Interviewer: The starting design is a 72-residue minibinder against a DUF721 domain-containing protein from Inhella.

Target: MSGPRYLHRPLRPTVPAAVPVSQALQAHAGLVHLTQMAQAAQARLTTVKKGLPVSMHGSLVAGAVDEEGWTLLVTSAAAAAKLRQFQPQLQALLQARFGPGLLRIKRTV

Starting binder: SVEIFITIKNQLEYLYNQAKSREAREKIKRLLREIIEYLERMEKEAKDEEDREEIRRLKEMFERALKKAESQ

In silico complex, binder last:
């Protein structure tokens, strides 16, 4: 059964410019699910940052969530190499909060 | 708020790369176009030049993602 409340008419009224961005995205039925997934990805990034030195936080970007897990994107090769050494511990930290799932570490170009 | 848009872009690129059908890829390109159109409206309606410039940068990010998807 597809998510019934996501079957809203695609032509909702345009939201005024003063409305916060997240609220405007929710007005587009096709974007509601994407916003929810992005929020889930950001929650995972926040959790990973708690397990890492502050000096590493700037190299980290939230990637995709899927049924198998979550991708952590890394902007430097040095940070990626270091994060792979921590992968088991970071995966355990994520699994403790969010349940089963792989931590995938990928370099972003 | 900017971080949410970046994360949405990353999610759409991931879904595009995982898509197994032309129909799924076309749906994702359509979603990218809808986001760009929304950001164009926000850019025109922004009252602060700083906000307008930030919205413009986000729009350009999604335009690059769409162009990449269209080029295969």
């Amino acid at each position: 059964m597809s998510g019934p409340r996501y079957l809203h008419r695609p032509l909702r009224p345009t939201v005024p410019a003063a409305v916060p961005v997240s609220q405007a995205l929710q007005a587009h039925a096709g974007l509601v699910h994407l916003t929810q997934m992005a929020q889930a990805a950001q929650a995972r990034l926040t959790t990973v940052k708690k397990g890492l030195p502050v000096s590493m936080h700037g190299s980290l970007v939230a990637g995709a969530v899927d049924e198998e897990g979550w991708t952590l994107l890394v902007t430097s090769a040095a940070a990626a190499a270091k994060l792979r050494q921590f992968q088991p511990q970071l995966q355990a930290l994520l699994q403790a909060r969010f349940g089963p799932g792989l931590l995938r570490i990928k370099r972003t170009v | 708020s900017v971080e949410i848009f970046i994360t949405i872009k990353n999610q759409l690129e991931y879904l595009y790369n995982q898509a197994k059908s032309r129909e799924a890829r076309e749906k994702i390109k359509r979603l990218l176009r809808e986001i760009i159109e929304y950001l164009e409206r926000m850019e025109k309606e922004a009252k602060d030049e700083e906000d307008r410039e930030e919205i413009r940068r986000l729009k350009e990010m999604f335009e690059r993602a769409l162009k990449k998807a269209e080029s295969q």

How does it sit?

Designer: Its first helix lies across the target's helical residues L34, M37 and A38, and hydrogen-bonds to A62, V65 and D66 in a strand and loop. Its second helix covers the target's V21, A24 and L31. The structures are computed rather than measured, as is every verdict on whether a mutation helps, hurts or leaves binding alone.

Interviewer: What does I4L do?

Designer: Predicted affinity rises, and this mutant becomes the current lead. In the first helix, isoleucine lay against the target's A38 and Q39, while leucine meets A38 and Q42. The binder shifts, giving its E3 backbone a hydrogen bond to Q42 and its T7 a packing contact there. Leucine branches farther from the backbone, which may fit this surface better.

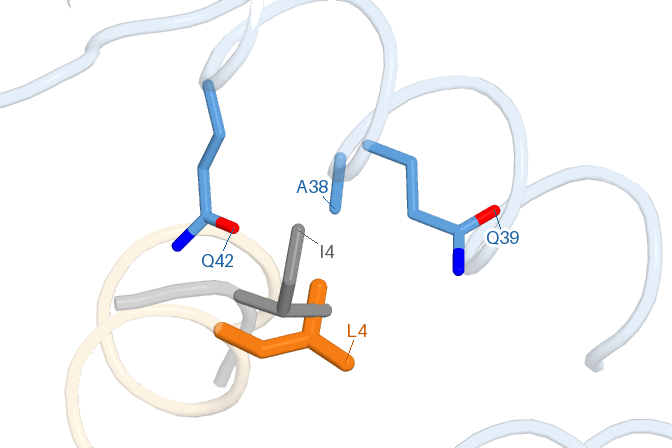
I4L beside target A38, Q39 and Q42, with the old side chain gray, the new one orange and target residues blue. Here and below, any dashes link polar atoms that lie close in one sampled model; a bond that most other predictions lack is treated as absent in the text.

Interviewer: And S1L, Q11V and Y14K together?

Designer: Predicted binding is far weaker, and no reliable docking emerges. The binder's S1 had no lasting contact, but its Q11 and Y14 hydrogen-bonded to the target's V65 backbone and D66, respectively. Losing those partners could explain it, though no single mutation can be blamed.

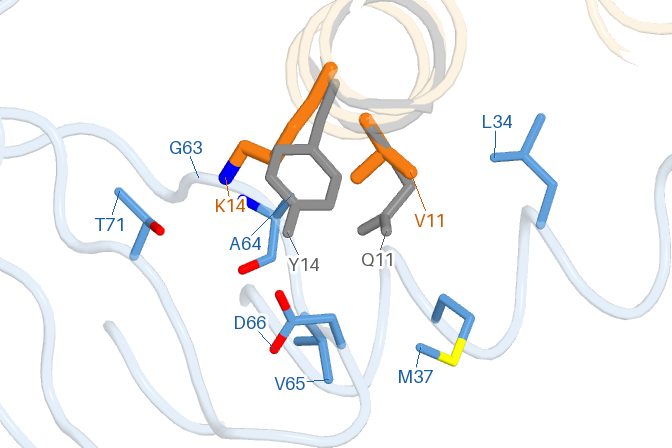
Q11V and Y14K laid onto the earlier pose, near target L34, M37, A64, V65 and D66.

Interviewer: What about R30V?

Designer: Predicted affinity is essentially unchanged, so the lead stays. The binder moves, but neither side chain at this second-helix position consistently reaches the target.

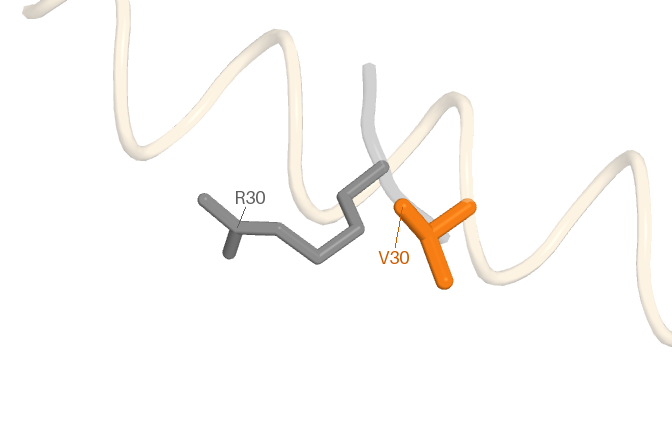
R30V, with no target residue close enough to draw.

Interviewer: How does L12I fare?

Designer: It ties by the score and is not kept. Both isomers rest on the target's L34 from the first helix, suggesting that this hydrophobic contact accepts either shape.

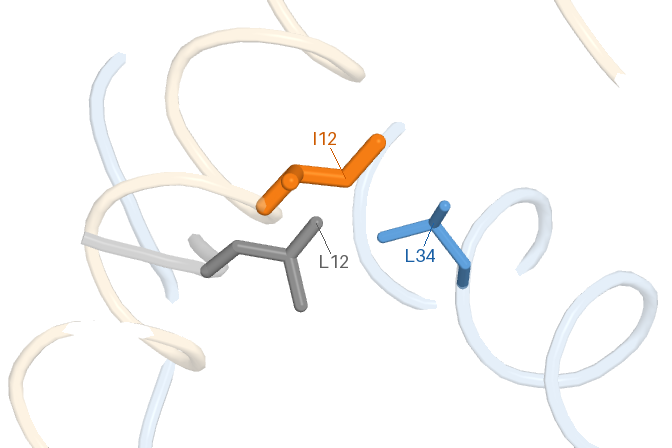
L12I beside target L34.

Interviewer: And N10V?

Designer: Predicted affinity falls sharply. The first-helix asparagine hydrogen-bonded to the target's A62 backbone and touched L73. In a shifted pose, valine touches G63 and L73, but its side chain cannot hydrogen-bond. That strand seems to need a polar partner.

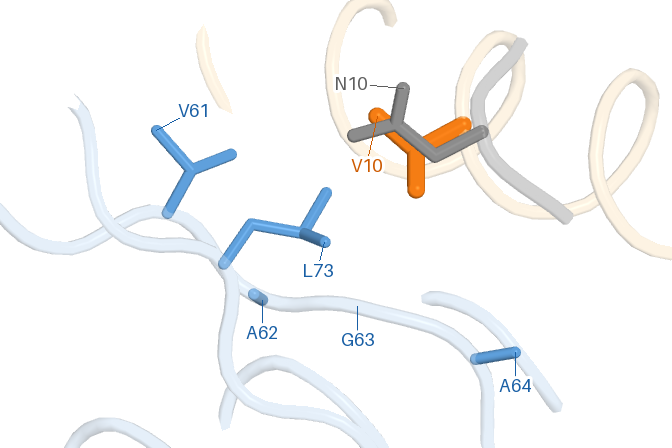
N10V near target A62, G63 and L73.

Interviewer: What happens with E3D, L4N and T7I?

Designer: The combination is predicted to impair binding severely, and the binder's placement becomes uncertain. All three original residues engaged the target's Q42. Asparagine puts a polar group where leucine covered A38, and isoleucine lacks threonine's hydrogen-bonding hydroxyl. Either could contribute, but their effects are not separated.

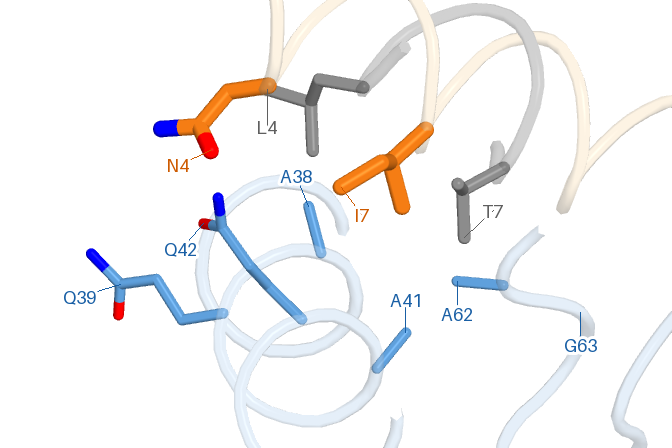
T7I and L4N near target A38, Q39, Q42 and A62.

Interviewer: What does L4F give?

Designer: Predicted binding holds about level, so leucine stays. The ring keeps the target's A38 and trades Q42 for A18, V21, T35 and Q39, while the shifted binder gains contacts elsewhere. There appears to be room for bulk, but more contacts need not mean a better design.

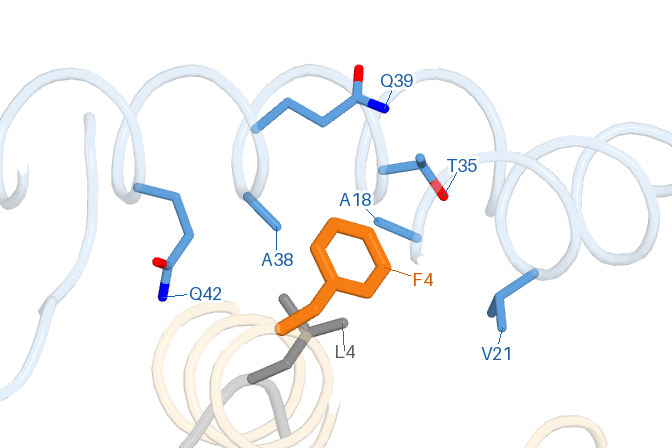
L4F among target A18, V21, T35, A38, Q39 and Q42.

Interviewer: And L4V?

Designer: This mutant is far inferior by the score, with no dependable binding pose. Since isoleucine, leucine and phenylalanine all permit docking, valine may simply be too short to pack well around the target's A38.

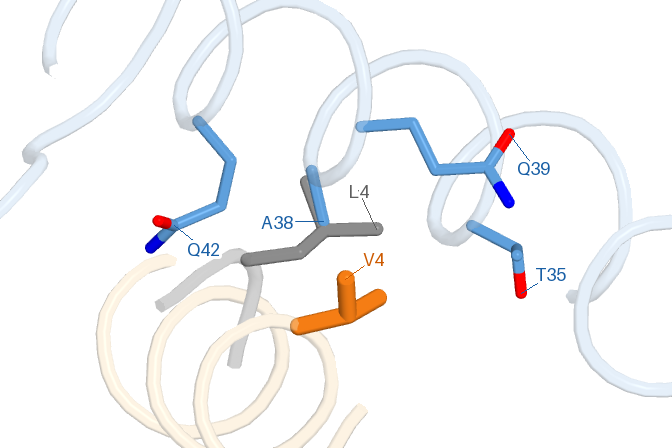
L4V near target T35, A38, Q39 and Q42.

Interviewer: How about I8M?

Designer: It is predicted to improve binding and joins I4L in the current lead. From the first helix, isoleucine touched the target's L34, whereas methionine also reaches A38 as the binder resettles. A longer, flexible hydrophobic chain probably fills this space better.

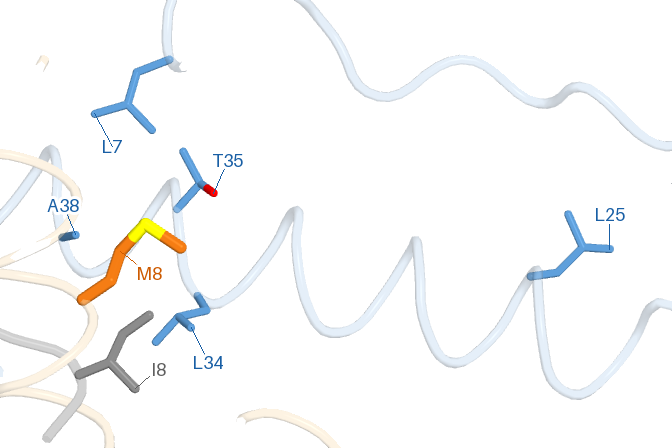
I8M near target L25, L34 and A38.

Interviewer: What about E3Q, L15F and I35V together?

Designer: Predicted affinity is lower. Binder position 3 keeps its backbone bond to the target's Q42, and position 35 still touches target L31. Where L15 grazed the target's M37, phenylalanine contacts M37, A64 and D66. However, the pose changes, and the binder's Q11 loses both L34 and its bond to V65. The ring may crowd Q11, though it is not tested alone.

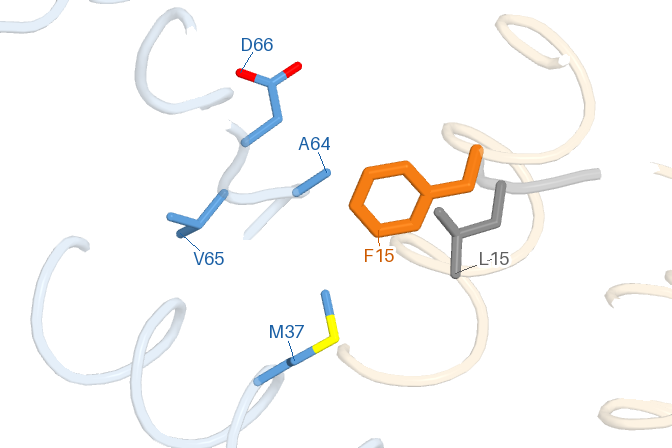
L15F near target M37, A64, V65 and D66.

Interviewer: And I55D?

Designer: Predicted affinity hardly moves, and the lead stands. This third-helix position had no lasting contact, while aspartate forms a salt bridge with the target's R5 and a hydrogen bond with Y6. The shifted binder's D51 also pairs with R5, but its L4 loses Q42. Exposed polar contacts compete with water, which may limit their value.

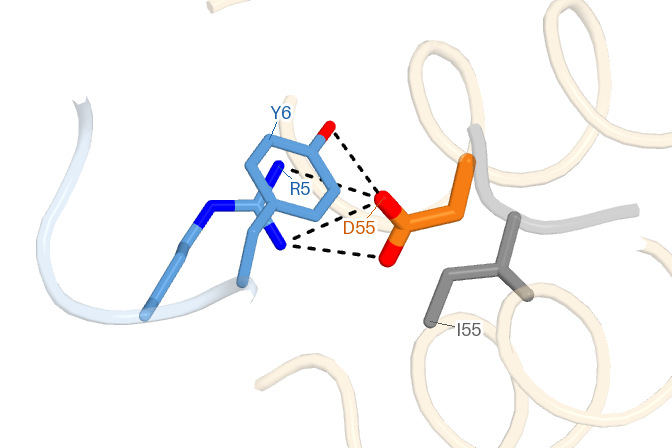
I55D beside target R5 and Y6.

Interviewer: What comes of E3G, T7A and Y38M?

Designer: Predicted binding is stronger, and all three enter the current lead. The pose shifts, and glycine only brushes the target's Q42, losing the backbone bond. Alanine keeps A38 but gives up threonine's contacts with Q42 and A62. On the second helix, methionine settles on the target's A24 and L25, where tyrosine in the previous lead merely grazed Y6. Better hydrophobic packing may outweigh the losses, but the credit belongs to the set.

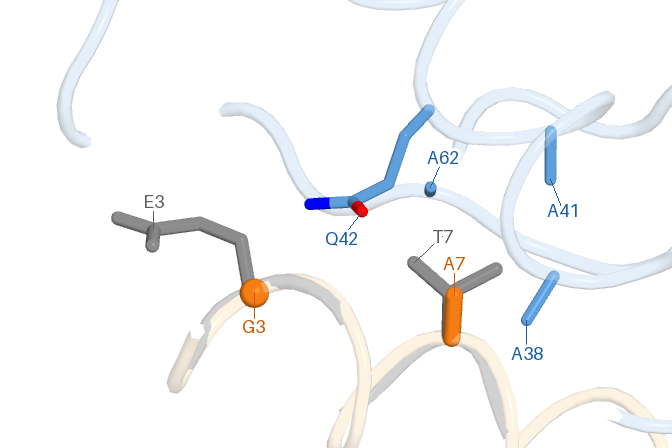
T7A and E3G near target A38, A41, Q42 and A62, with the old binder laid onto the new pose.

Interviewer: What does Q11M do?

Designer: Predicted affinity drops steeply. Methionine keeps the contacts with the target's L34, M37 and A64 and touches V65, but the hydrogen bond to V65's backbone is gone. Glutamine's amide probably satisfies a backbone group that methionine covers without pairing.

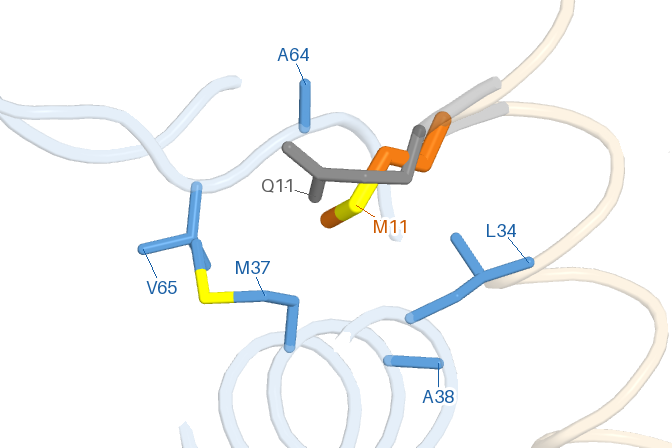
Q11M among target L34, M37, A38, A64 and V65.

Interviewer: And Y14I?

Designer: Predicted binding is much weaker. The first-helix tyrosine lay over the target's A64 and D66 and hydrogen-bonded to D66, while isoleucine reaches only G63 and A64. The binder's N10 also loses L73, and its Q11 leaves M37 and switches its backbone partner from V65 to G63. Tyrosine thus seems to hold its neighbours in position too.

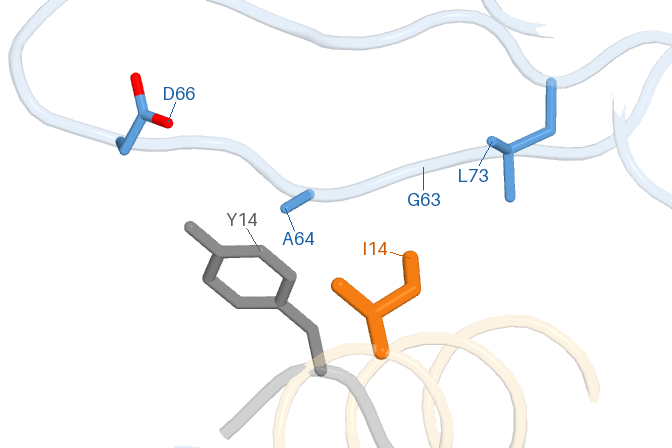
Y14I near target G63, A64, D66 and L73.

Interviewer: How does M8E fare?

Designer: It is predicted to impair binding. In the current lead, methionine spans the target's L25, L34 and A38. Glutamate loses L25 as the pose shifts, and its charge is probably costly among these nonpolar side chains.

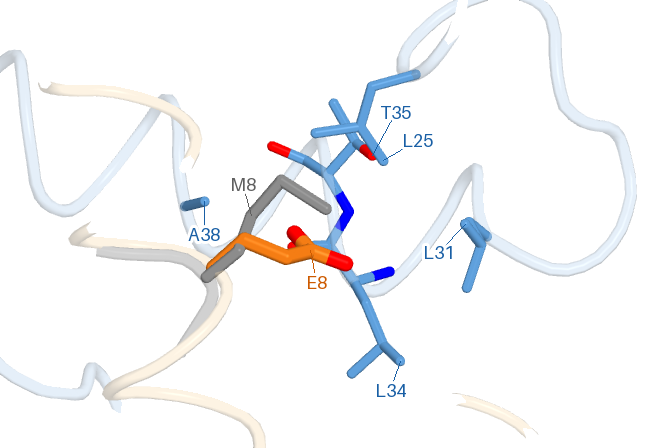
M8E near target L25, L31, L34 and A38.

Interviewer: What about I35E?

Designer: Predicted affinity falls. Isoleucine on the second helix sat against the target's L31, but the binder moves and glutamate scarcely reaches it. A carboxylate is presumably a poor partner for that leucine.

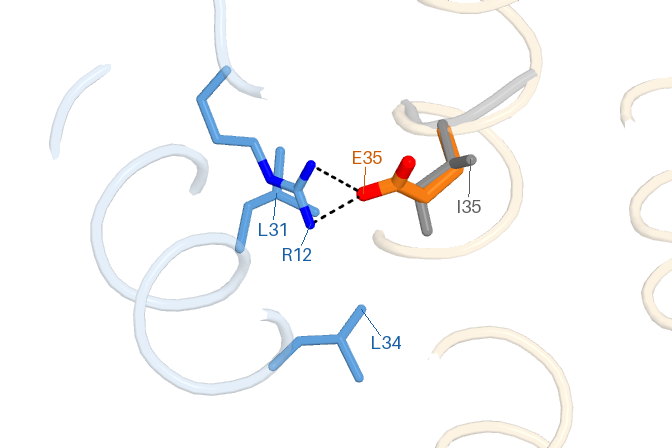
I35E near target R12, L31 and L34, with the old binder laid onto the new pose.

Interviewer: And F5V?

Designer: Predicted binding is about the same, so phenylalanine stays. Valine trades the target's V21 for S22 and L25, and the binder's S1, L4 and I35 gain contacts. These may compensate for losing the first-helix ring.

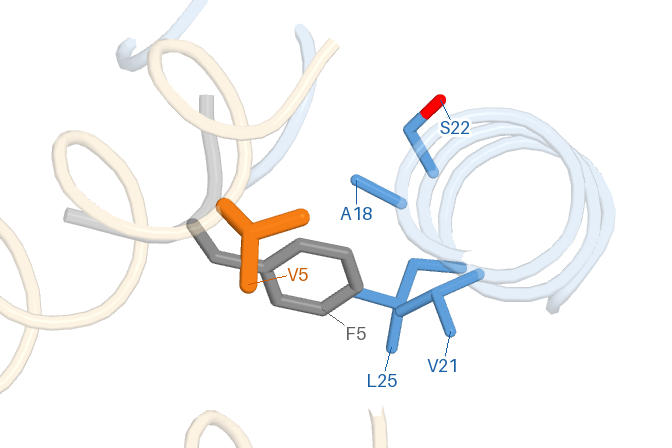
F5V near target A18, V21, S22 and L25.

Interviewer: Which design comes out best overall?

Designer: The one carrying E3G, I4L, T7A, I8M and Y38M. It is far superior to the start by the score, and its interface is predicted with confidence.

Final binder: SVGLFIAMKNQLEYLYNQAKSREAREKIKRLLREIIEMLERMEKEAKDEEDREEIRRLKEMFERALKKAESQ

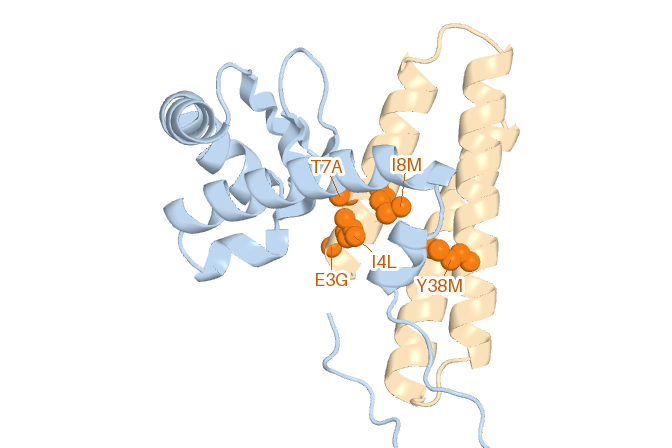
The final complex, with the target pale blue, the binder pale orange and side chains that differ from the start as orange spheres.

Interviewer: So what does this target want from a binder?

Designer: The predictions favor hydrogen bonds along the strand and loop: binder N10 to the target's A62 backbone, Q11 to the V65 backbone and Y14 to D66. Each purely hydrophobic replacement tried there carries a large predicted cost.

Against the target's helices, they favor nonpolar side chains with enough reach: leucine or phenylalanine at binder position 4, methionine at 8, leucine or isoleucine at 12, and isoleucine at 35. Methionine at 38 is supported only together with G3 and A7. Position 5 tolerates a smaller residue, while the mutations at 30 and 55 add nothing. Avoid valine at 4, glutamate at 8 or 35, and any extra packing that comes at the expense of the bonds made by N10, Q11 and Y14.